# Fitting a minibinder to a strand edge and its flanking loops

A site that mixes exposed backbone, oily side chains and charged loops poses a chemical problem: a binder must cover nonpolar surface while replacing the hydrogen bonds that polar groups once made with water. The site here belonged to a putative restriction endonuclease domain-containing protein from Micromonosporaceae. All structures and outcomes below came from a prediction model, and real binding may differ.

Target sequence: MAPPLAAPDRPWTESDLRAFPHDDHRYEVIDGALHVSAPLDGDHQRLVDGVIADLRTAVLPGWHAISRIGLHSGASYLTPDITVLRPGTAPGATWADPADVALVVEVECPSSRRFDRYVKPGLYAEAGIESYWRIERTSNGPVAHLYNRAAAGHYELHRSVNPGQCVTAELPYAVQVAPATWTAYHTTA

Starting minibinder: VSEEDIEFMLSLLLLANKDDLIYYESNGEAYAGRISRRDGKRYFSVYRINQDTGEVELVYERELPN

Predicted starting complex, target first:
């Protein structure tokens, strides 16, 4: 029996997204398929806010940490939760040149974890992005998995930081990683 | 899968004039949708995706007008 989800005959492109409504959904193109995520829940937003605040507190002069800016990897178009840009990025840019990106951060949600773990890292590494952080949501709090590109061009796990730990990451720049400080709760109140 | 999710996925395919694969995530669930042709008719099909295994299950299908 042929697989029901065979690869598309007419791949989706970033330009196809221009017809869509300006709403709170996240629209991405991943290996020719359209990926749509419903608006983020409050717990996801709090994690993003916590991580980006720590990145901004330690940010080097001329660097920027911003949320939800688009970037290309080949024919794929992604909008990561957080992007850290080196100096020289044009003001008002609506997307990031991957050459200017030092770090991408993705905060997992249950419906996206396969892509965050097994698909997106390859695309970010192919785009030449030095560091990738995957924030796993667990019942004991968030866990930060810090990846750096190896000489072979794929990501290797440098360190996992558990909620009770506090470490200093050296890439993209010296920044304290203390996941317990990013959110009040991961259990239902 | 809600009727709202089904209609939203279909609306995006129609708006972009695409019948190829769309992935949709809502309320902790992952779905895939597509328009296909069988026996001279068009169908919109929706599959639930098991995030642990990647396996898919048809959960909705509707014949579309010409």
């Amino acid at each position: 029996m042929a697989p029901p989800l065979a690869a598309p005959d007419r791949p989706w492109t970033e330009s196809d997204l221009r017809a869509f409504p300006h709403d709170d959904h996240r629209y991405e193109v991943i290996d020719g398929a359209l990926h749509v995520s419903a608006p983020l829940d409050g717990d996801h937003q709090r994690l993003v806010d916590g991580v980006i605040a720590d990145l901004r507190t330690a940010v080097l002069p001329g660097w920027h940490a911003i949320s939800r800016i688009g970037l290309h990897s080949g024919a794929s178009y992604l909008t990561p939760d957080i992007t850290v840009l080196r100096p020289g990025t044009a003001p008002g840019a609506t997307w990031a040149d991957p050459a200017d990106v030092a770090l991408v951060v993705e905060v997992e949600c249950p419906s996206s974890r396969r892509f965050d773990r097994y698909v997106k890292p390859g695309l970010y590494a192919e785009a030449g992005i030095e560091s990738y952080w995957r924030i796993e949501r667990t019942s004991n709090g968030p866990v930060a998995h810090l990846y750096n590109r190896a000489a072979a061009g794929h990501y290797e796990l440098h360190r996992s930081v558990n909620p009770g730990q506090c470490v200093t990451a050296e890439l993209p720049y010296a920044v304290q990683v203390a996941p317990a400080t990013w959110t009040a709760y991961h259990t239902t109140a | 899968v809600s009727e709202e999710d089904i209609e939203f996925m279909l609306s995006l395919l129609l708006l972009a004039n695409k019948d190829d694969l769309i992935y949709y995530e809502s309320n902790g669930e992952a779905y895939a949708g597509r328009i296909s042709r069988r026996d001279g008719k068009r169908y919109f099909s929706v599959y639930r995706i098991n995030q642990d295994t990647g396996e898919v299950e048809l959960v909705y299908e509707r014949e579309l007008p010409n």

The 66-residue binder laid its first helix against target Trp12 and Phe20, then ran through a connecting loop into a strand paired with target Leu34 to Ala38. Each round mutated the best design so far, called the reference, and was compared with it.

## The helix face and the paired strand

Round 1 combined L12Y, D20E and A32K. Binder Leu12 had packed against target Phe20, Tyr27 and Val36, binder Asp20 against target Pro8 and Arg10, and binder Ala32 against target Leu5. The combination was predicted to weaken binding severely, and no reliable pose emerged. The larger side chains may have crowded the interface, but none could be singled out.

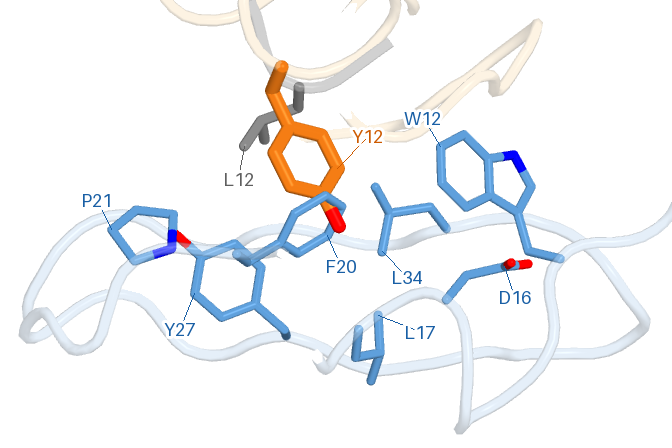
L12Y overlaid on the earlier pose near target Phe20, Tyr27 and Leu34, with the old side chain gray, the new one orange and target residues blue. Only one of the repeated predictions is pictured each time, with dashes for its possible hydrogen bonds; the description keeps to bonds found in a majority of the models.

In round 2, S26A replaced a binder serine that only grazed target Ala38. The change was predicted to be neutral and was not kept. Alanine grazed the same residue, suggesting that the hydroxyl had contributed little.

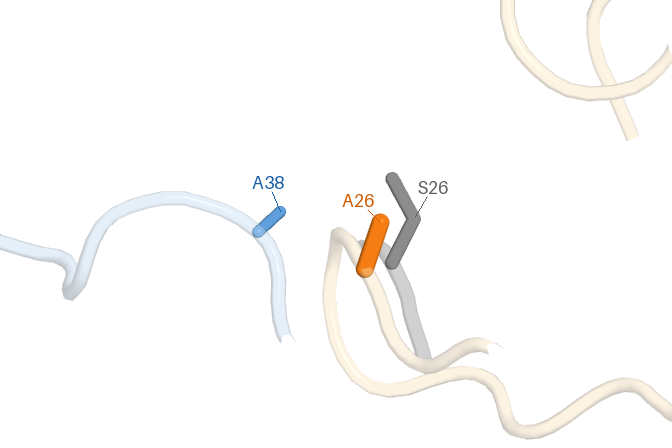
S26A beside target Ala38.

Round 3 tested E25K. Binder Glu25 had paired its backbone with target Val36 and Ala38, hydrogen-bonded to Ser37 and rested on Ser111 and Ser112. By the model, the variant was far less likely to bind. It had no dependable pose to inspect, although a positive charge may be unwelcome near target Arg113 and Arg114.

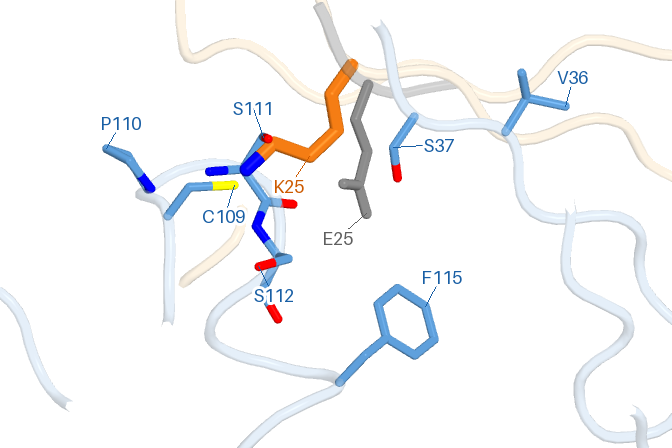
E25K overlaid on the earlier pose near target Ser37, Ser111, Ser112 and Phe115.

## The connecting loop and the serine-rich rim

Round 4 brought N17D, K18D and D20P. Binder Asn17 had brushed target Arg10, while binder Lys18 had packed on target Trp12, formed a salt bridge with Asp16 and hydrogen-bonded to the backbone of Arg10 and Pro11. Binder Asp20 had also bonded to that Arg10 backbone. The modelled interface deteriorated. Binder Pro20 reached target Trp12, but the two new aspartates made little contact, and losing the lysine's network was a plausible cost.

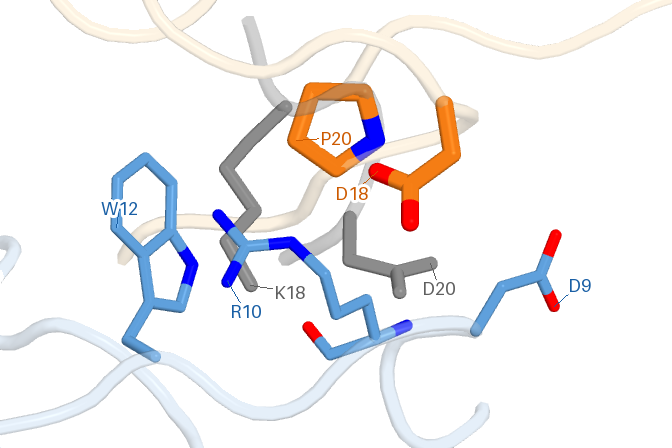
K18D and D20P near target Asp9, Arg10 and Trp12, with the old binder overlaid on the new pose.

G28Y, E29A and T53W made up round 5. Binder Gly28 and Glu29 had skimmed target Ser111, and binder Thr53 had skimmed target Arg114. Predicted binding hardly changed, so the reference stayed. The replacements remained just as peripheral, and the large rings apparently found little to cover.

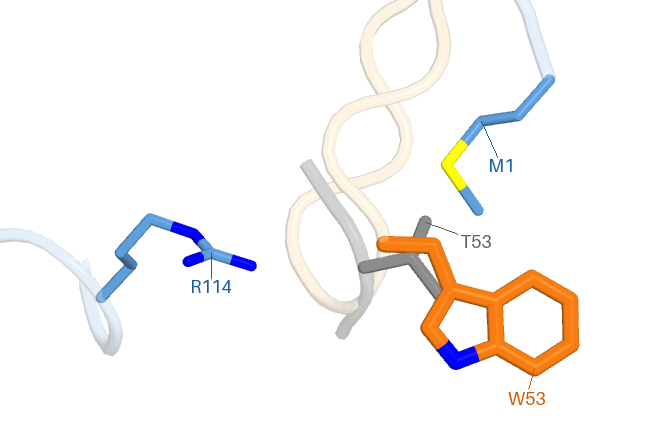
T53W with target Met1 and Arg114.

Round 6 put E25R in place of the binder glutamate lying on target Ser37, Ser111 and Ser112. It was predicted to destabilize the complex. Arginine kept the strand pairing, formed a salt bridge with target Glu28 and hydrogen-bonded to His35 and Ser37, but binder Gln51 lost contacts with target Ser111 and Arg114. Those new partners might explain why arginine fared less poorly than lysine, though neither cation matched glutamate.

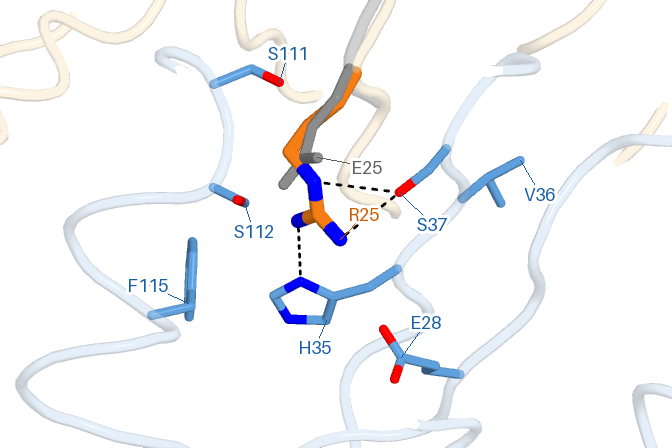
E25R among target Glu28, His35, Ser37 and Ser111.

Round 7 introduced D20N, L21P and R34Q. Binder Asp20 had lain on target Pro8 and Arg10, binder Leu21 had touched target Leu5 and bonded through its backbone to Trp12, and binder Arg34 had brushed target Ala6. The set was predicted to be neutral and was dropped. Binder Asn20 and Pro21 made backbone bonds to target Trp12, and Pro21 also paired with target Leu34, while binder Gln34 had no lasting contact. These gains perhaps offset packing lost by binder Leu12.

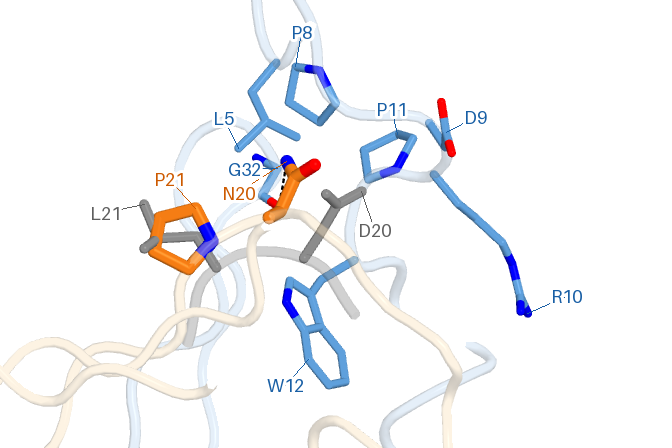
D20N and L21P near target Leu5, Pro8, Pro11, Trp12 and Gly32.

## The hydrophobic patch and its borders

Round 8 made the single mutation L12D, at the binder leucine nestled against target Phe20, Tyr27 and Val36. The modelled interface deteriorated sharply. Of those partners, aspartate retained only Phe20. A short, charged side chain probably covered this oily patch poorly and was costly to strip of water. Together with round 1, this suggested a need for a nonpolar residue of about leucine's size.

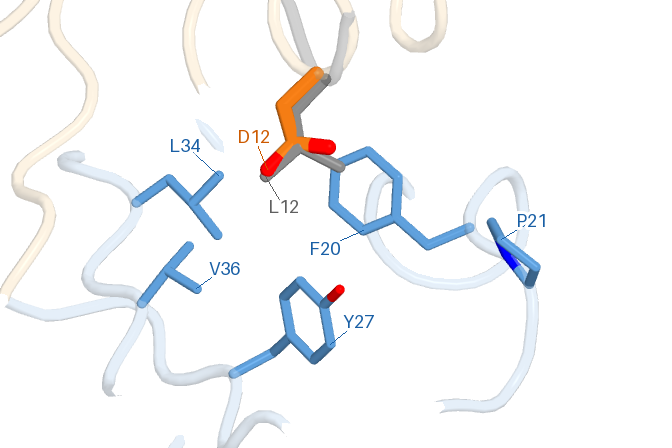
L12D facing target Phe20, Tyr27, Leu34 and Val36.

In round 9, F8S, E25T and V56L were made together. Binder Phe8 had packed on target His25, binder Glu25 on target Ser111 and Ser112, and binder Val56 on target Leu5. The trio was predicted to weaken binding. Binder Thr25 preserved the strand pairing and Leu56 still met target Leu5, whereas binder Ser8 lost touch with the target. The missing aromatic ring was a reasonable but unproven suspect.

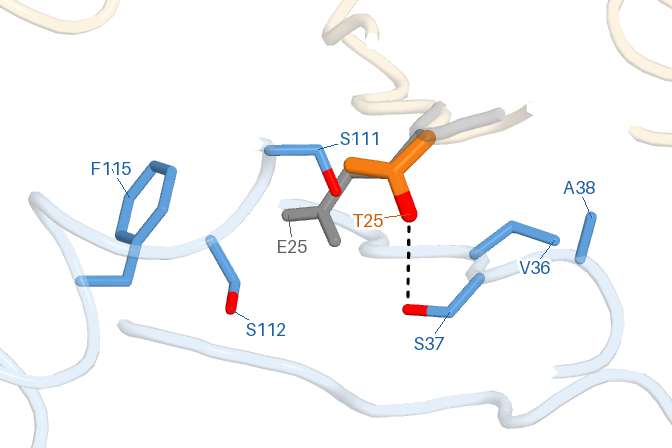
E25T near target Val36, Ser37, Ala38 and Ser111.

Round 10 tried L15M, I22M and S26K. Binder Leu15 had rested on target Ala19 and Phe20, binder Ile22 on target Leu34 and Val36, and binder Ser26 had scarcely reached target Ala38. The mutations were predicted to stabilize the complex, and this design became the reference. Binder Met15 now covered target Phe20 and Pro21, binder Met22 kept target Leu34, and binder Lys26 packed on target Ala38. Longer, flexible side chains may have fitted the surface better, though their separate contributions were unknown.

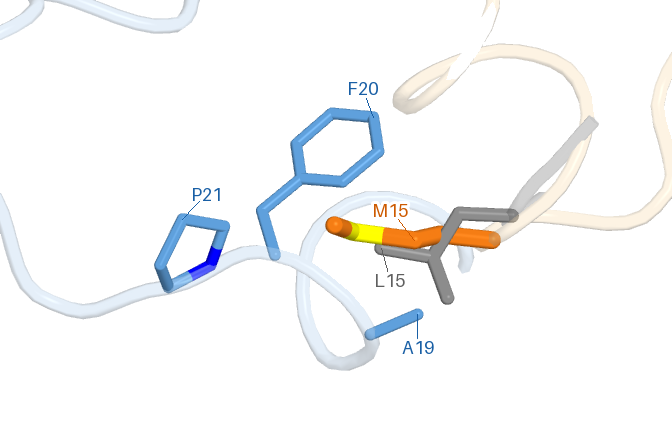
L15M beside target Ala19, Phe20 and Pro21.

Round 11 examined D52Q. In the new reference, binder Asp52 had only fleetingly met target Arg113 and Arg114. The model found the variant about equally likely to bind, and it was not retained. Glutamine made no persistent contact, so the acid's attraction to those arginines seemed dispensable.

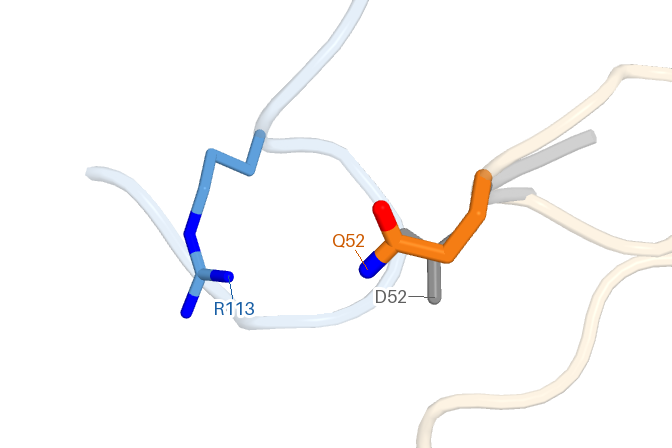
D52Q near target Arg113.

Round 12 combined D20Q, L21F and E25T. Binder Asp20 had bonded to the backbone of target Asp9 and Arg10, binder Leu21 had packed on target Leu5, and binder Glu25 had met target Ser37 and Ser111. Predicted binding was essentially unchanged, leaving the reference in place. Binder Gln20 kept its bonds and added target Trp12, binder Phe21 lost target Leu5, and binder Thr25 matched the glutamate's contacts. Position 25 therefore appeared not to require a negative charge.

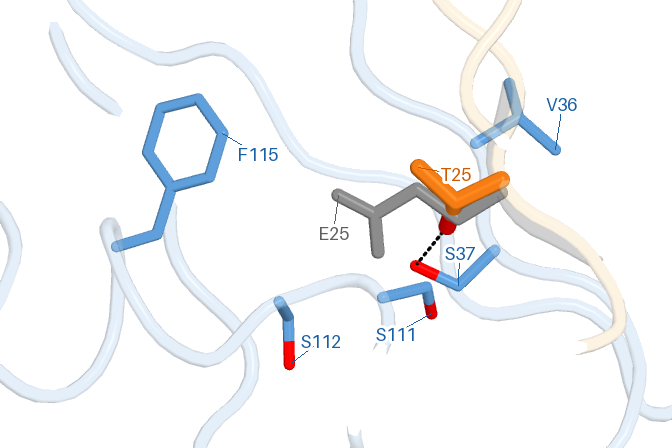
E25T with target Val36, Ser37, Ser111 and Ser112.

## The target's N-terminal arm and the strand edge

Round 13 applied L13H, D20S and V56Y. Binder Leu13 had packed on target Trp12, binder Asp20 on target Pro8 and Arg10, and binder Val56 on target Leu5. The modelled interface improved, and all three mutations were carried forward. Binder His13 stayed on target Trp12, binder Ser20 hydrogen-bonded with target Arg10 and Trp12, and binder Tyr56 reached target Ala2 and Pro3. A closer fit along this end of the target could explain the shared gain.

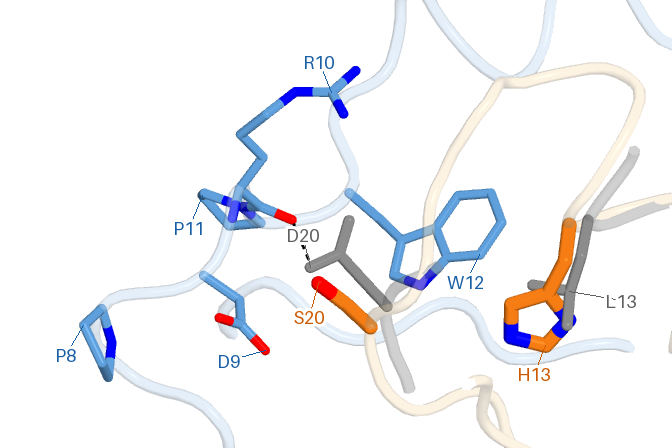
D20S and L13H around target Pro8, Arg10, Pro11 and Trp12.

In round 14, E25F replaced the binder glutamate, which had been hydrogen-bonding to target Ser111 and packing on Ser111 and Ser112. This mutation was predicted to strengthen binding and entered the reference. Phenylalanine kept the backbone pairing and the packing on both serines while adding target His35 and Phe115. An uncharged ring probably filled the space between these aromatic neighbours better than the polar side chains had.

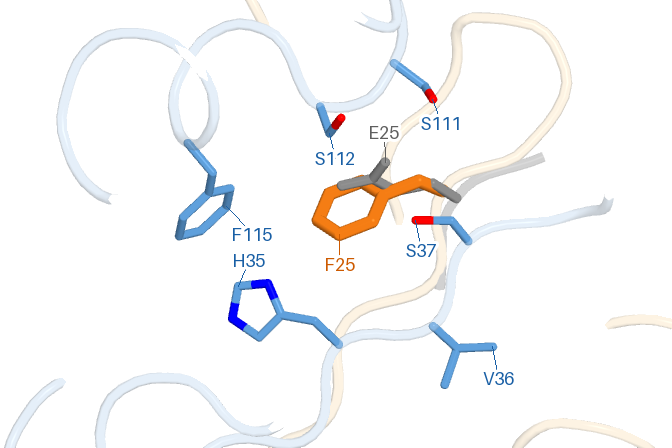
E25F among target His35, Ser111, Ser112 and Phe115.

Round 15 tested H13A, L21I and F25M. Binder His13 had lain on target Trp12, binder Leu21 had made backbone bonds to target Trp12 and Leu34, and binder Phe25 had reached target His35 and Phe115. The set was predicted to be strongly deleterious. Binder Ile21 kept its bonds and gained target Ala33, but binder Ala13 barely reached target Trp12 and binder Met25 lost target Phe115. Binder Phe8 and Leu12 also shed contacts, so thinner packing across the interface was the likely cause.

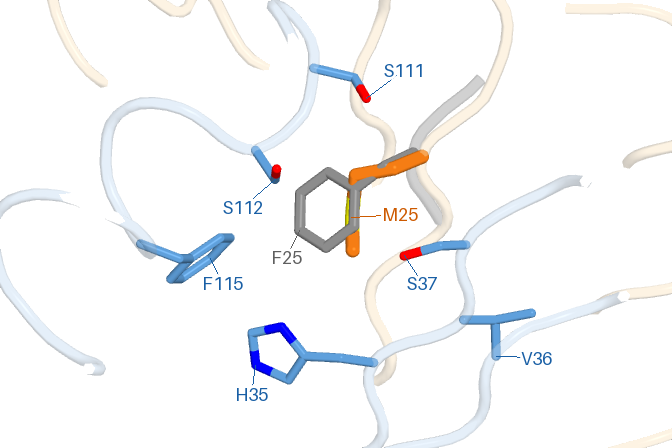
F25M near target His35, Ser111, Ser112 and Phe115.

Round 16 made Y56R, where the binder tyrosine had covered target Ala2 and Pro3. The change was predicted to be neutral and was not adopted. Arginine found no stable partner, while new backbone bonds to target Ser111 and Arg114 appeared elsewhere. Either those compensated, or the tyrosine's packing had mattered little.

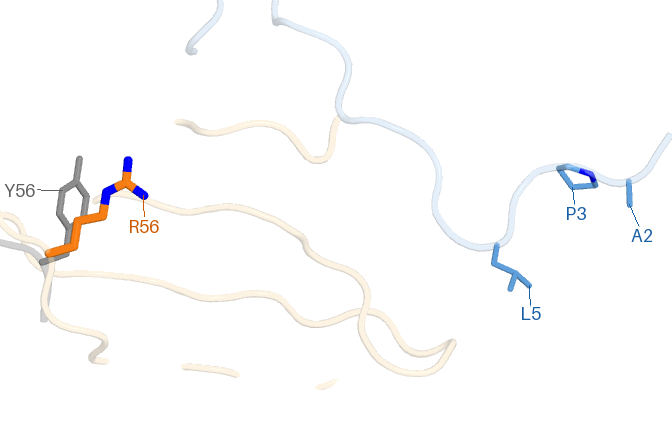
Y56R near target Ala2, Pro3 and Leu5.

Round 17 joined K18H, S20I and E29Y. Binder Lys18 had engaged target Arg10, Pro11, Trp12 and Asp16, binder Ser20 had bonded to target Arg10 and Trp12, and binder Glu29 had grazed target Ser111. By the model, binding became much less likely. Binder His18 bonded to target Arg10 but lacked the Asp16 salt bridge, binder Ile20 traded its Arg10 bond for packing, and binder Tyr29 stayed peripheral. Binder His13 also left target Trp12. As in round 4, disruption of the loop's polar network may have been responsible.

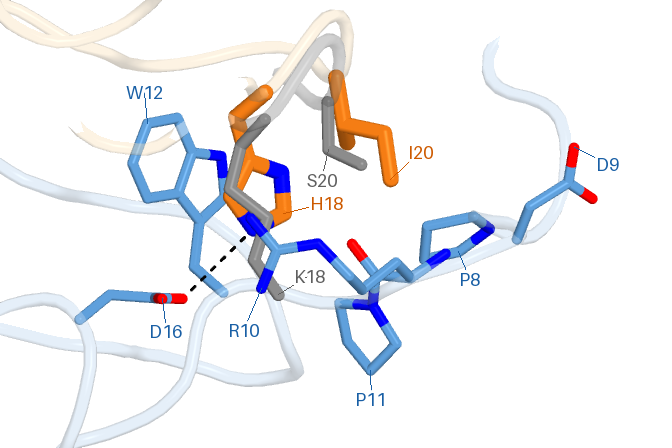
K18H and S20I near target Arg10, Pro11, Trp12 and Asp16.

In round 18, R34I replaced a binder arginine that had packed on target Pro3 and Pro4. The modelled interface neither improved nor deteriorated appreciably, and the reference stood. Isoleucine packed on target Pro4 and Leu5, apparently exchanging one modest contact for another.

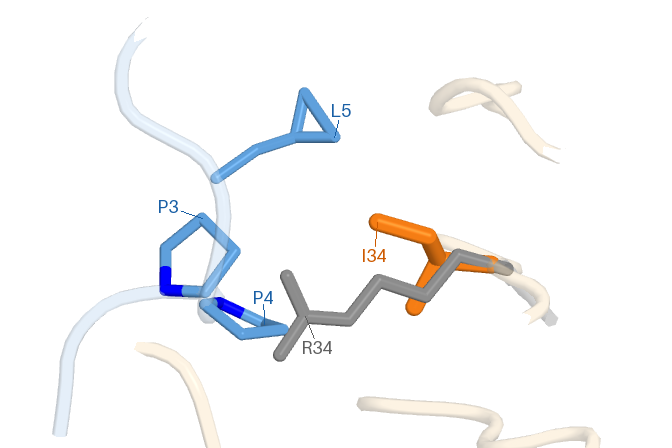
R34I beside target Pro3, Pro4 and Leu5.

## The interface as a whole

The best design was the reference from round 14, carrying L13H, L15M, D20S, I22M, E25F, S26K and V56Y. It had a confidently modelled interface and was predicted to be far more likely to bind than the starting design.

Final minibinder: VSEEDIEFMLSLHLMANKDSLMYYFKNGEAYAGRISRRDGKRYFSVYRINQDTGEYELVYERELPN

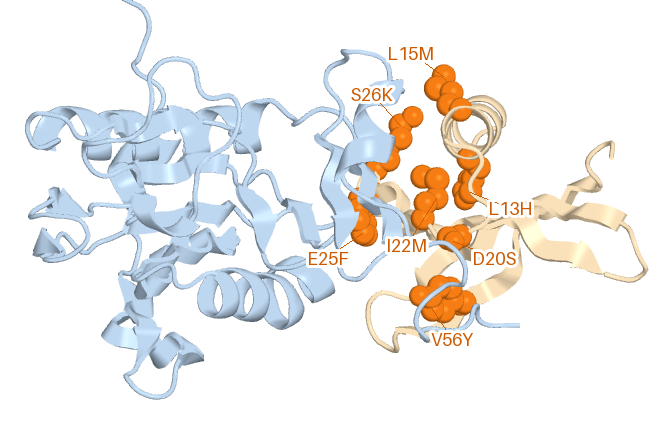
The whole final complex, with the target pale blue, the binder pale orange and side chains that differ from the start as orange spheres.

The predictions favored a binder strand paired, through Leu21, Tyr23 and Phe25, with the backbone of target Leu34, Val36 and Ala38. The clearest single gain came from an aromatic ring at binder position 25, against target His35 and Phe115. On the binder helix, they favored nonpolar leucine at position 12 for the patch around target Phe20 and Tyr27. Evidence from combined mutations also supported an aromatic residue at binder position 8, a side chain at 13 large enough to reach target Trp12, and methionines at 15 and 22.

In the connecting loop, the favored designs kept binder Lys18 for its salt bridge to target Asp16, along with a polar residue at position 20. Binder positions 28, 34, 52, 53 and 56 appeared more tolerant. The predictions argued against an acid at binder position 12, a positive charge at 25, and sets of mutations that removed Lys18 or stripped packing from the target's aromatic side chains.